# Substitutions in a minibinder against a PEP-utilising enzyme mobile domain

The starting design is a helical minibinder of 94 residues, modelled with its first two helices against a PEP-utilising enzyme mobile domain-containing protein from Alcaligenaceae. All structures are computed, and each change in binding reflects how a structure prediction model rates the variant's interface, not a measurement.

Target sequence: MTTDAEHDNADGAHAWRGTPAAGGHAQGVAFVARTPSEGLAMPPGGILVAPSTDPAWTPLFLRAGALVMEAGGYLSHGAIVAREFGIPAVVNVQGILRHIASGDMLEVDASRGTVRRVAAADSAAPDADQR

Starting design: SKLSKKERERRLRERLEEKLEELVEQGEALDLSPAELRAWQEAAFYMAINLFKPGGDKELAKKAEKGLEEFVKGKVKFKDLREAAKYVFKVIDQ

Predicted structure:
Amino acid sequence: MTTDAEHDNADGAHAWRGTPAAGGHAQGVAFVARTPSEGLAMPPGGILVAPSTDPAWTPLFLRAGALVMEAGGYLSHGAIVAREFGIPAVVNVQGILRHIASGDMLEVDASRGTVRRVAAADSAAPDADQR
Amino acid sequence: SKLSKKERERRLRERLEEKLEELVEQGEALDLSPAELRAWQEAAFYMAINLFKPGGDKELAKKAEKGLEEFVKGKVKFKDLREAAKYVFKVIDQ
Repeated sequence: MTTDAEHDNADGAHAWRGTPAAGGHAQGVAFVARTPSEGLAMPPGGILVAPSTDPAWTPLFLRAGALVMEAGGYLSHGAIVAREFGIPAVVNVQGILRHIASGDMLEVDASRGTVRRVAAADSAAPDADQR
Repeated sequence: SKLSKKERERRLRERLEEKLEELVEQGEALDLSPAELRAWQEAAFYMAINLFKPGGDKELAKKAEKGLEEFVKGKVKFKDLREAAKYVFKVIDQ
């Protein structure tokens, strides 16, 4: 029994565009953090989804598999760190925090500035956050 | 081909030193909880790993990774962020 994989079920929202900040491609589990403290629970390699960032976020950037930021530009702190350390990053991704939850599977094509929700299993991904 | 291995490692080490000093300055400007401090100390190791791995210096990256493993396992502990940054150099220089 499978949920319809071609049936994107996020109220029509399954892809977002922002500004390429550091090139590369990553696929992985989203971890939404609105503060650096919340991000401490992110496993290494997670795709960090955050509203905006400042230097307090630096440890999270360095362990992330990719960065997705709702605000910020090419010269924001997170973008600069991502370029220096080769971490795929997209910034200025308007609206993504309204549509993405921790545990969602994302594909980040940072060279093109796109973020997509991958049609994985419909089950929630509580294990990344609740266990 | 144009730079010896020793010269490439020296340049990467100098860049790491610059970036670790920036990391320490940034972290010391913050009021870090104990858990946050540990994350910042961990970041010092990731900084080295992320610089050396793309630079093709697998030996130095492995040393930094081993140091991180020992830190995560609790085999080493640091009183502040600067001590962690110094330890990163100690392990890559071994």

In binder helix 2, W40 rests against target P55, A56, T58 and P59, and A43 also meets target P59. Y46 lies along target L62 and R63, and M47 contacts target L62 and F85. N50 touches target F85 and hydrogen-bonds to the backbone of target L62. From helix 1, K19 reaches target E84 and F85, forming a salt bridge with the glutamate, while L30 in the following loop sits against target A56.

Each step is compared with the parent sequence, the best design up to that point. Residues belong to the binder unless labelled as the target's.

## 1. L30M, E36Q and A43V

With L30M, E36Q and A43V, the design is predicted to bind far more weakly. In the parent, L30 contacts target A56, E36 grazes target S37 and L40, and A43 sits against target P59. The variant cannot be placed reliably, so its contacts are unknown. A branched valine may crowd the proline, but the other substitutions could also contribute.

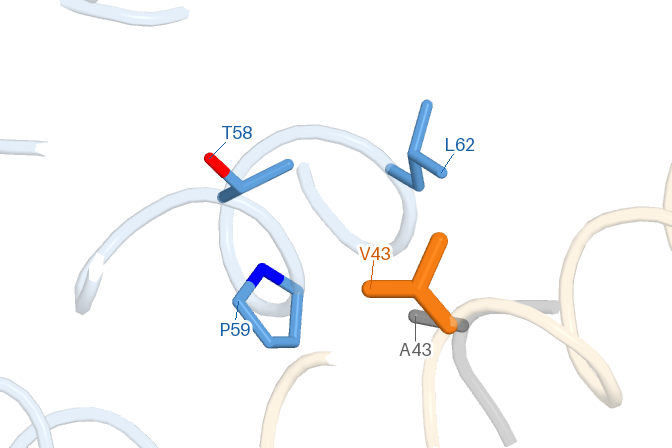
A43V beside target T58, P59 and L62, with the old side chain gray, the new one orange and target residues blue. In every panel, a dashed line is a polar contact in that particular model; the discussion ignores those that don't recur across predictions.

## 2. W40Y and N50W

Together, W40Y and N50W are expected to reduce affinity sharply. The model finds no dependable binding arrangement. Tyrosine offers less ring surface than tryptophan to the target patch from P55 to P59, and a bulky tryptophan at position 50 may not fit where asparagine bonds to the backbone of target L62.

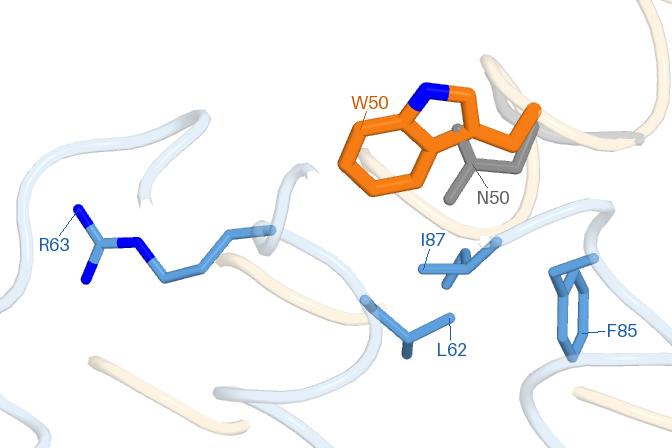
N50W, overlaid on the parent's pose, near target L62, R63, F85 and I87.

## 3. E36L, W40S and E42Q

Predicted affinity decreases greatly with E36L, W40S and E42Q. The two glutamates are peripheral in the parent, with E42 only brushing target R63, whereas W40 covers a broad patch. Shrinking that ring to a small polar serine is the likeliest cause, although no trustworthy complex is available to check this.

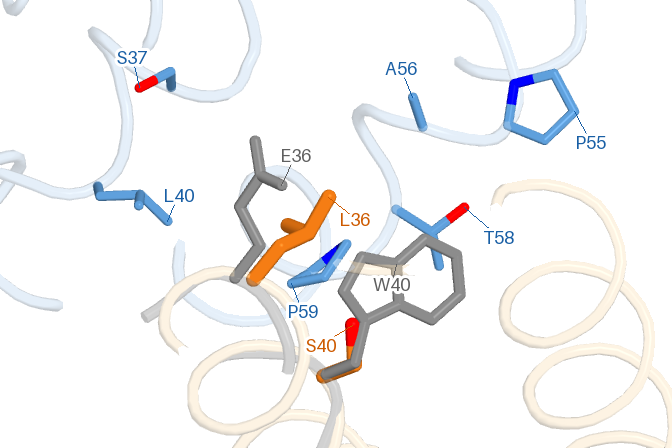
W40S and E36L, overlaid on the parent's pose, with target S37, L40, P55, A56, T58 and P59.

## 4. W40F, M47L and L51E

The combination of W40F, M47L and L51E is predicted to be very harmful, and the binder's placement becomes uncertain. Phenylalanine reduces the ring beside target P59, leucine replaces a flexible chain with a branched one against target L62 and F85, and glutamate brings charge near the nonpolar target F85. Any of these could disturb the fit.

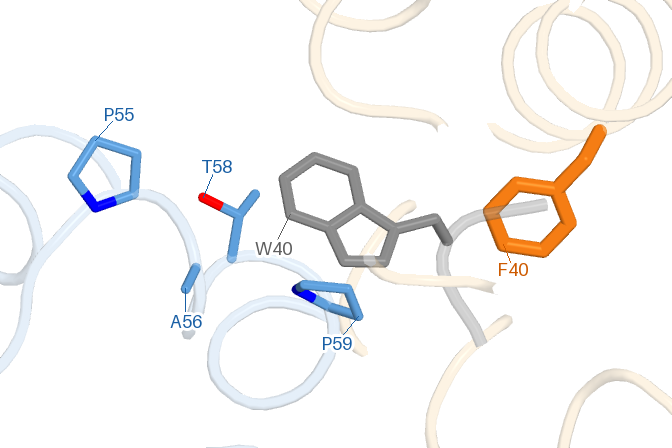
W40F, overlaid on the parent's pose, beside target P55, A56, T58 and P59.

## 5. E42N, A43R and N50R

A variant carrying E42N, A43R and N50R is predicted to bind much worse. Long, charged arginines replace compact residues facing target P59, L62 and F85, and the acid near target R63 disappears. Crowding and buried charge are plausible penalties, but the modelled complex is too uncertain to confirm either.

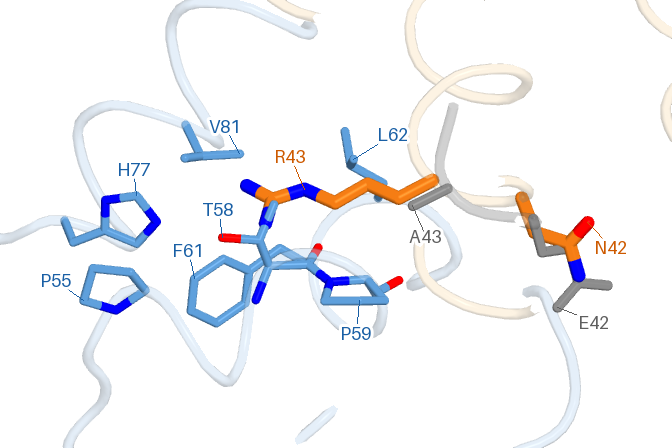
A43R and E42N, overlaid on the parent's pose, with target residues including T58, P59, L62 and H77.

## 6. Q26H and A43V

Pairing Q26H with A43V is expected to reduce affinity severely. Q26, in helix 1, only skims target P55, T58 and H77 in the parent, and the variant has no reliable position on the target. A43V is shared with step 1, which strengthens the suspicion that there is little room beside target P59, though it is never tested alone.

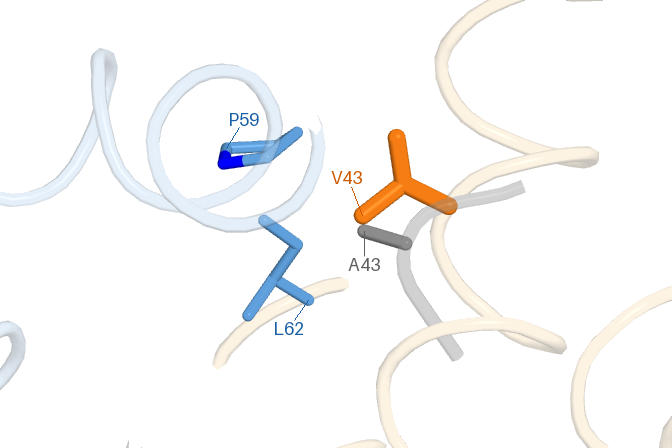
A43V next to target P59 and L62.

## 7. E36D and A39H

With E36D and A39H, predicted affinity decreases. The shorter aspartate keeps a faint contact with target L40 but no longer reaches target S37. Where A39 only grazes target L40 and P59, histidine presses against the leucine and hydrogen-bonds to target R63. These added contacts do not explain the decline, and they show that a new hydrogen bond need not improve a prediction.

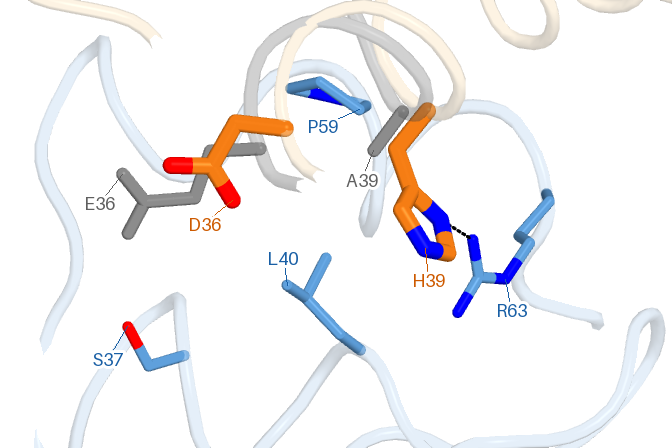
A39H and E36D with target S37, L40, P59 and R63.

## 8. L23F, E36D and A43L

The design with L23F, E36D and A43L is predicted to bind far more weakly. L23, in helix 1, lightly touches target T58 in the parent, and phenylalanine adds bulk there. Leucine again enlarges the side chain facing target P59. As with valine and arginine at position 43, no credible complex emerges, consistent with a tight space.

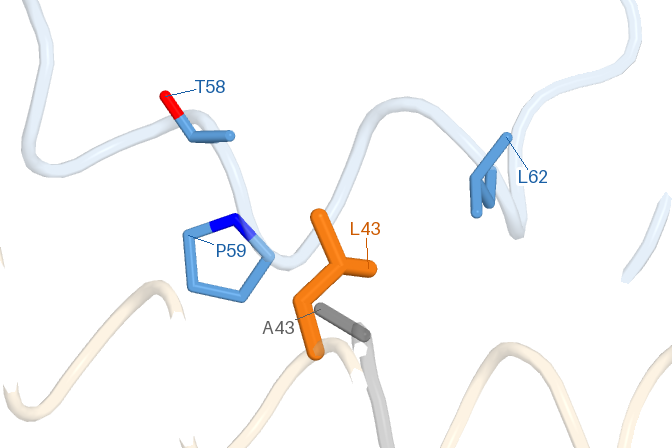
A43L beside target T58, P59 and L62.

## 9. R15Q and E36P

R15Q and E36P are together predicted to be harmful. Contacts change little: position 15 still brushes target E84, and position 36 keeps its slight contact with target L40 while losing target S37. Removing a positive charge near the target glutamate may matter, as may constraining helix 2 with proline.

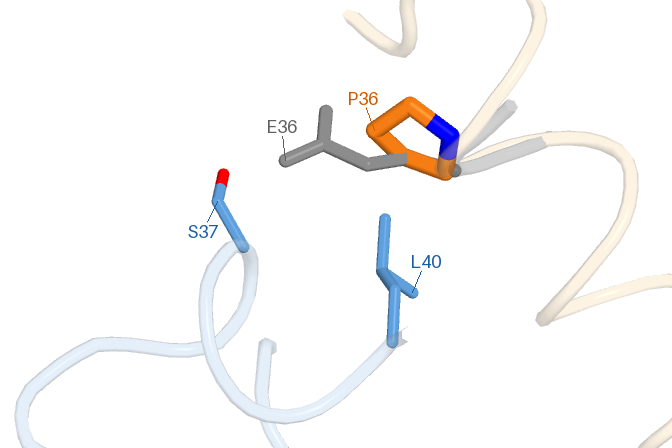
E36P near target S37 and L40.

## 10. R15D and M47Q

Predicted affinity decreases steeply with R15D and M47Q. Aspartate puts a negative charge near target E84, and glutamine puts a polar amide where methionine meets target L62 and F85. Both are plausible mismatches, but the model cannot settle on a bound arrangement. None of the variants so far replaces the starting design as parent.

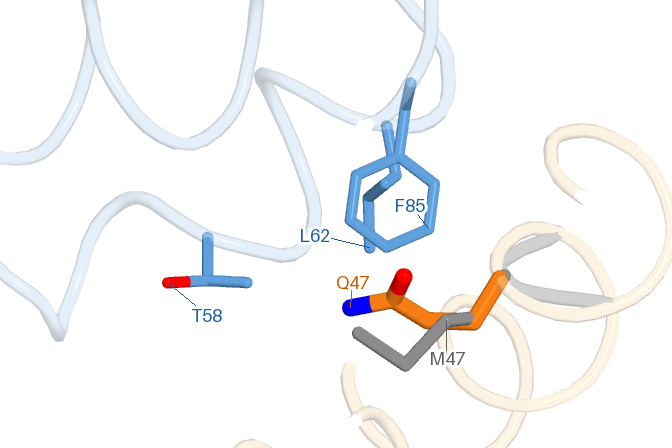
M47Q, overlaid on the parent's pose, with target T58, L62 and F85.

## 11. Y46R and P54A

With Y46R and P54A, the design is predicted to bind far more tightly, and it becomes the parent sequence. Arginine keeps the tyrosine's contacts with target L62 and R63 and extends to target P44, perhaps aided by its long, flexible chain. The gain comes even though N50 loses its hydrogen bond to the backbone of target L62.

Position 54 has no consistent target contact before or after. Replacing proline may instead let helix 2 adopt a more regular shape, so the benefit cannot be assigned to either substitution alone.

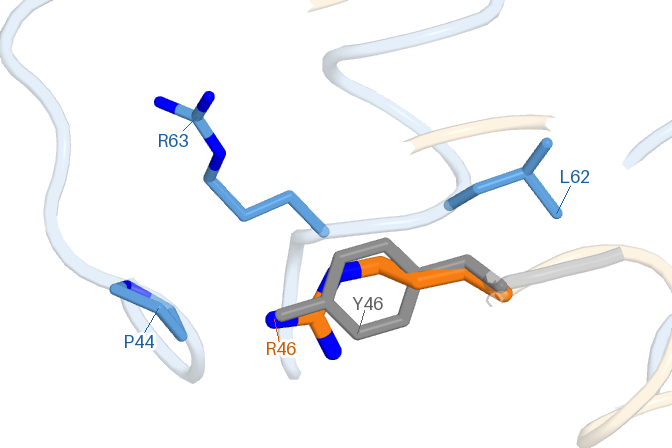
Y46R with target P44, L62 and R63.

## 12. L30R, S33D and L81V

Adding L30R, S33D and L81V is expected to enhance affinity, and all three are carried forward. Arginine rests against target A56 as leucine does, presumably through its hydrocarbon stem. Position 33, in the loop, and position 81, in helix 4, make no persistent contact with the target. The contacts therefore leave this gain unexplained.

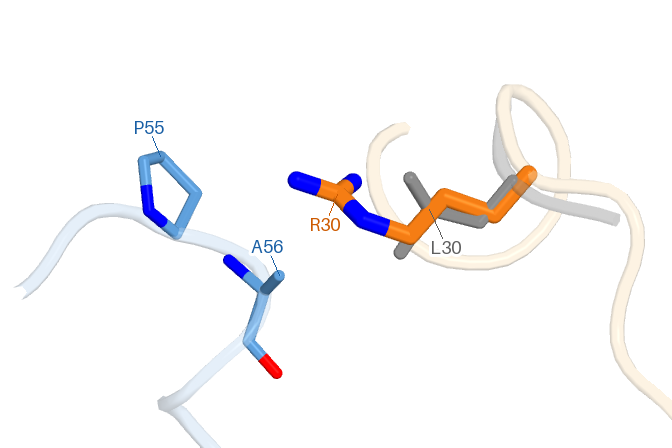
L30R beside target P55 and A56.

## 13. K19I, R30V and M47F

The variant with K19I, R30V and M47F is predicted to bind much worse, and its position on the target is unresolved. Isoleucine removes the positive charge beside target E84, valine shortens the reach toward target A56, and phenylalanine puts a rigid ring against target L62 and F85. Together with step 4, this suggests that hydrophobicity alone may not suffice at position 47.

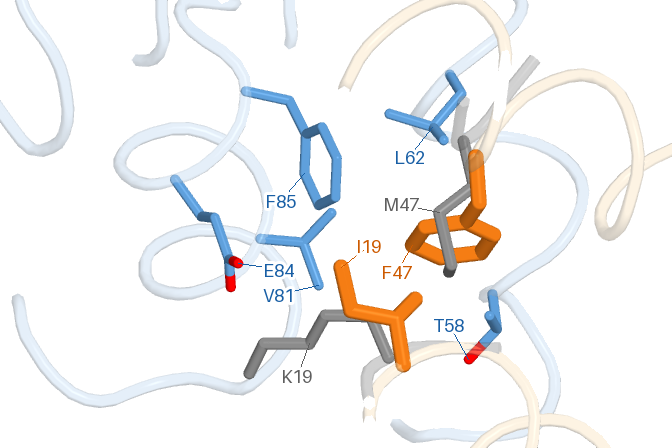
M47F and K19I with target T58, L62, V81, E84 and F85.

## 14. R15F, R30Q and L51F

R15F, R30Q and L51F are expected to reduce affinity. In the current parent, R15 forms a salt bridge with target E84. Phenylalanine gives up that contact, and K19 also loses its contact with the same glutamate. Glutamine at position 30 only grazes target A56, while position 51 meets target F85 as either leucine or phenylalanine. The weakened hold on target E84 is a likely contributor.

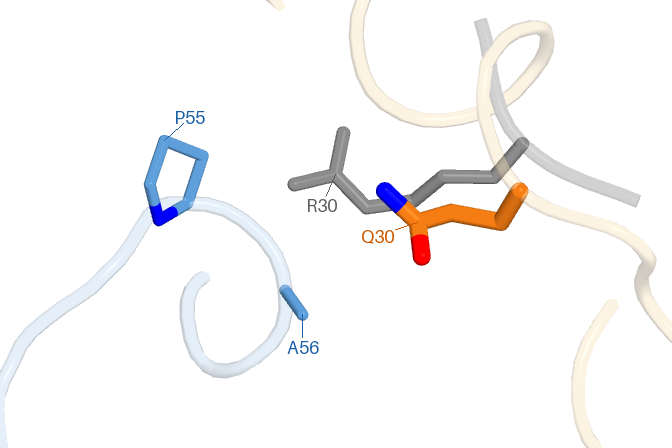
R30Q beside target P55 and A56.

## 15. R46I and L51H

Introducing R46I and L51H is predicted to be strongly harmful. Isoleucine retains target L62 but loses target P44 and R63, and histidine gives up the leucine's contact with target F85. The variant no longer places a positive charge close to target R63, but any relief from repulsion appears to be outweighed by the lost contacts.

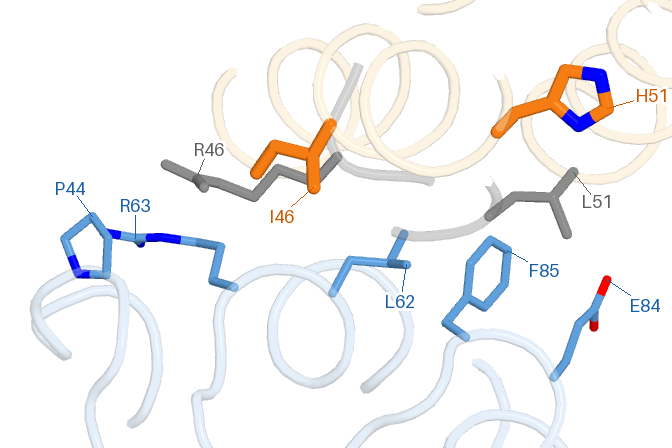
R46I and L51H with target P44, L62, R63, E84 and F85.

## 16. K19N and R46Q

With K19N and R46Q, predicted affinity decreases greatly. Asparagine still contacts target F85 and hydrogen-bonds to target E84, although it lacks lysine's charge. Glutamine, like isoleucine in step 15, keeps only target L62. This shared loss suggests that position 46 needs a side chain large enough to extend along target R63.

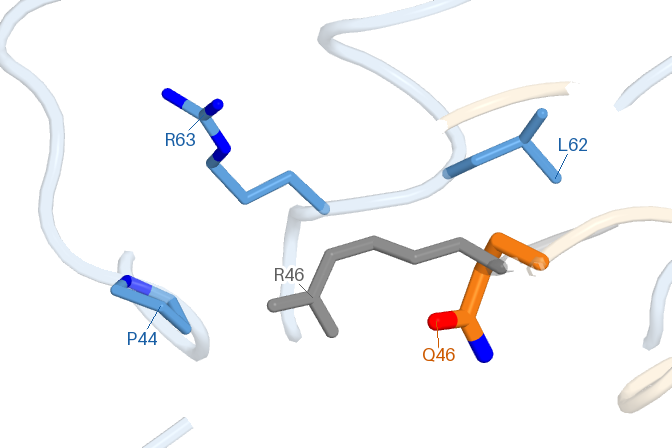
R46Q with target P44, L62 and R63.

## 17. A39L and A54K

The design with A39L and A54K is predicted to bind more tightly, and both substitutions are kept. Alanine at position 39 only skims target L40, P59 and R63, whereas leucine nestles against target L40, P59 and L60, a nonpolar patch that probably suits it better than the histidine of step 7. At position 54, faint contacts with target E84, F85 and G86 give way to a hydrogen bond from lysine to the backbone of target R83. E36 also settles against target L40. Either substitution, or both, may account for the gain.

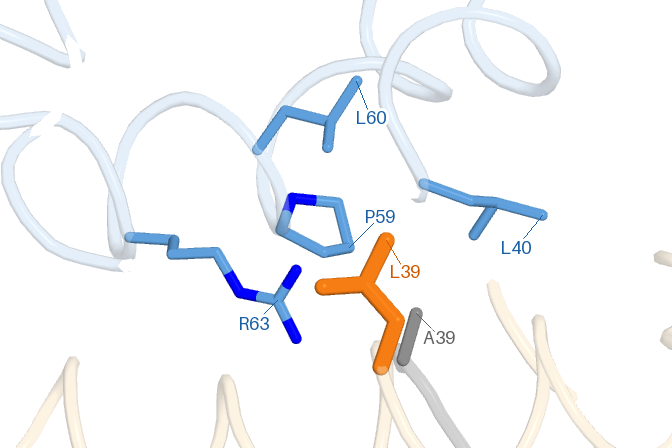
A39L with target L40, P59, L60 and R63.

## Final design

The best design is that of step 17, which differs from the start by L30R, S33D, A39L, Y46R, P54K and L81V. It is predicted to bind far better than the starting design, with a confidently modelled interface.

Final sequence: SKLSKKERERRLRERLEEKLEELVEQGEARDLDPAELRLWQEAAFRMAINLFKKGGDKELAKKAEKGLEEFVKGKVKFKDVREAAKYVFKVIDQ

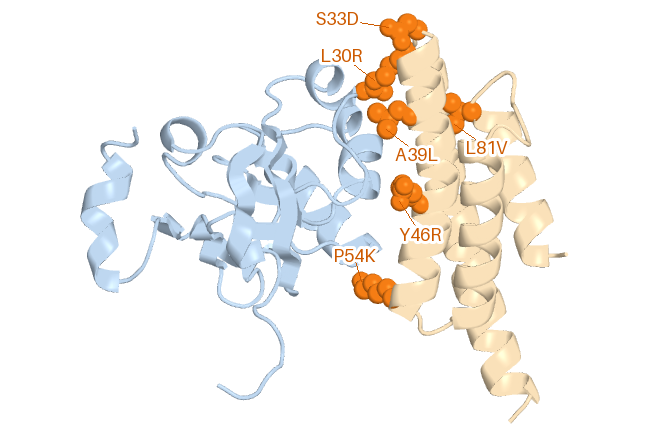
The final complex, with the target pale blue, the binder pale orange and the side chains that differ from the start as orange spheres.

## What the predictions favor for this target

Helix 2 carries most of the interface, against a largely nonpolar target surface. The predictions favor leucine at position 39 for target L40, P59 and L60, tryptophan at 40 for target A56 and P59, and a small alanine at 43 beside target P59. They also favor a long arginine at 46 along target L62 and R63, with M47, N50 and L51 gathered around target F85.

Polar and charged residues border this core. In the final model, R15 forms a salt bridge with target E84, K19 lies against target E84 and F85, and K54 bonds to the backbone of target R83. E36 hydrogen-bonds to target S37, E42 pairs with target R63, and R30 rests on target A56.

The predictions argue against enlarging A43, shrinking W40 or R46, replacing M47, putting polar residues at position 51, or removing the positive charges near target E84. Every step combines substitutions, so these preferences are inferences from recurring patterns and not isolated effects.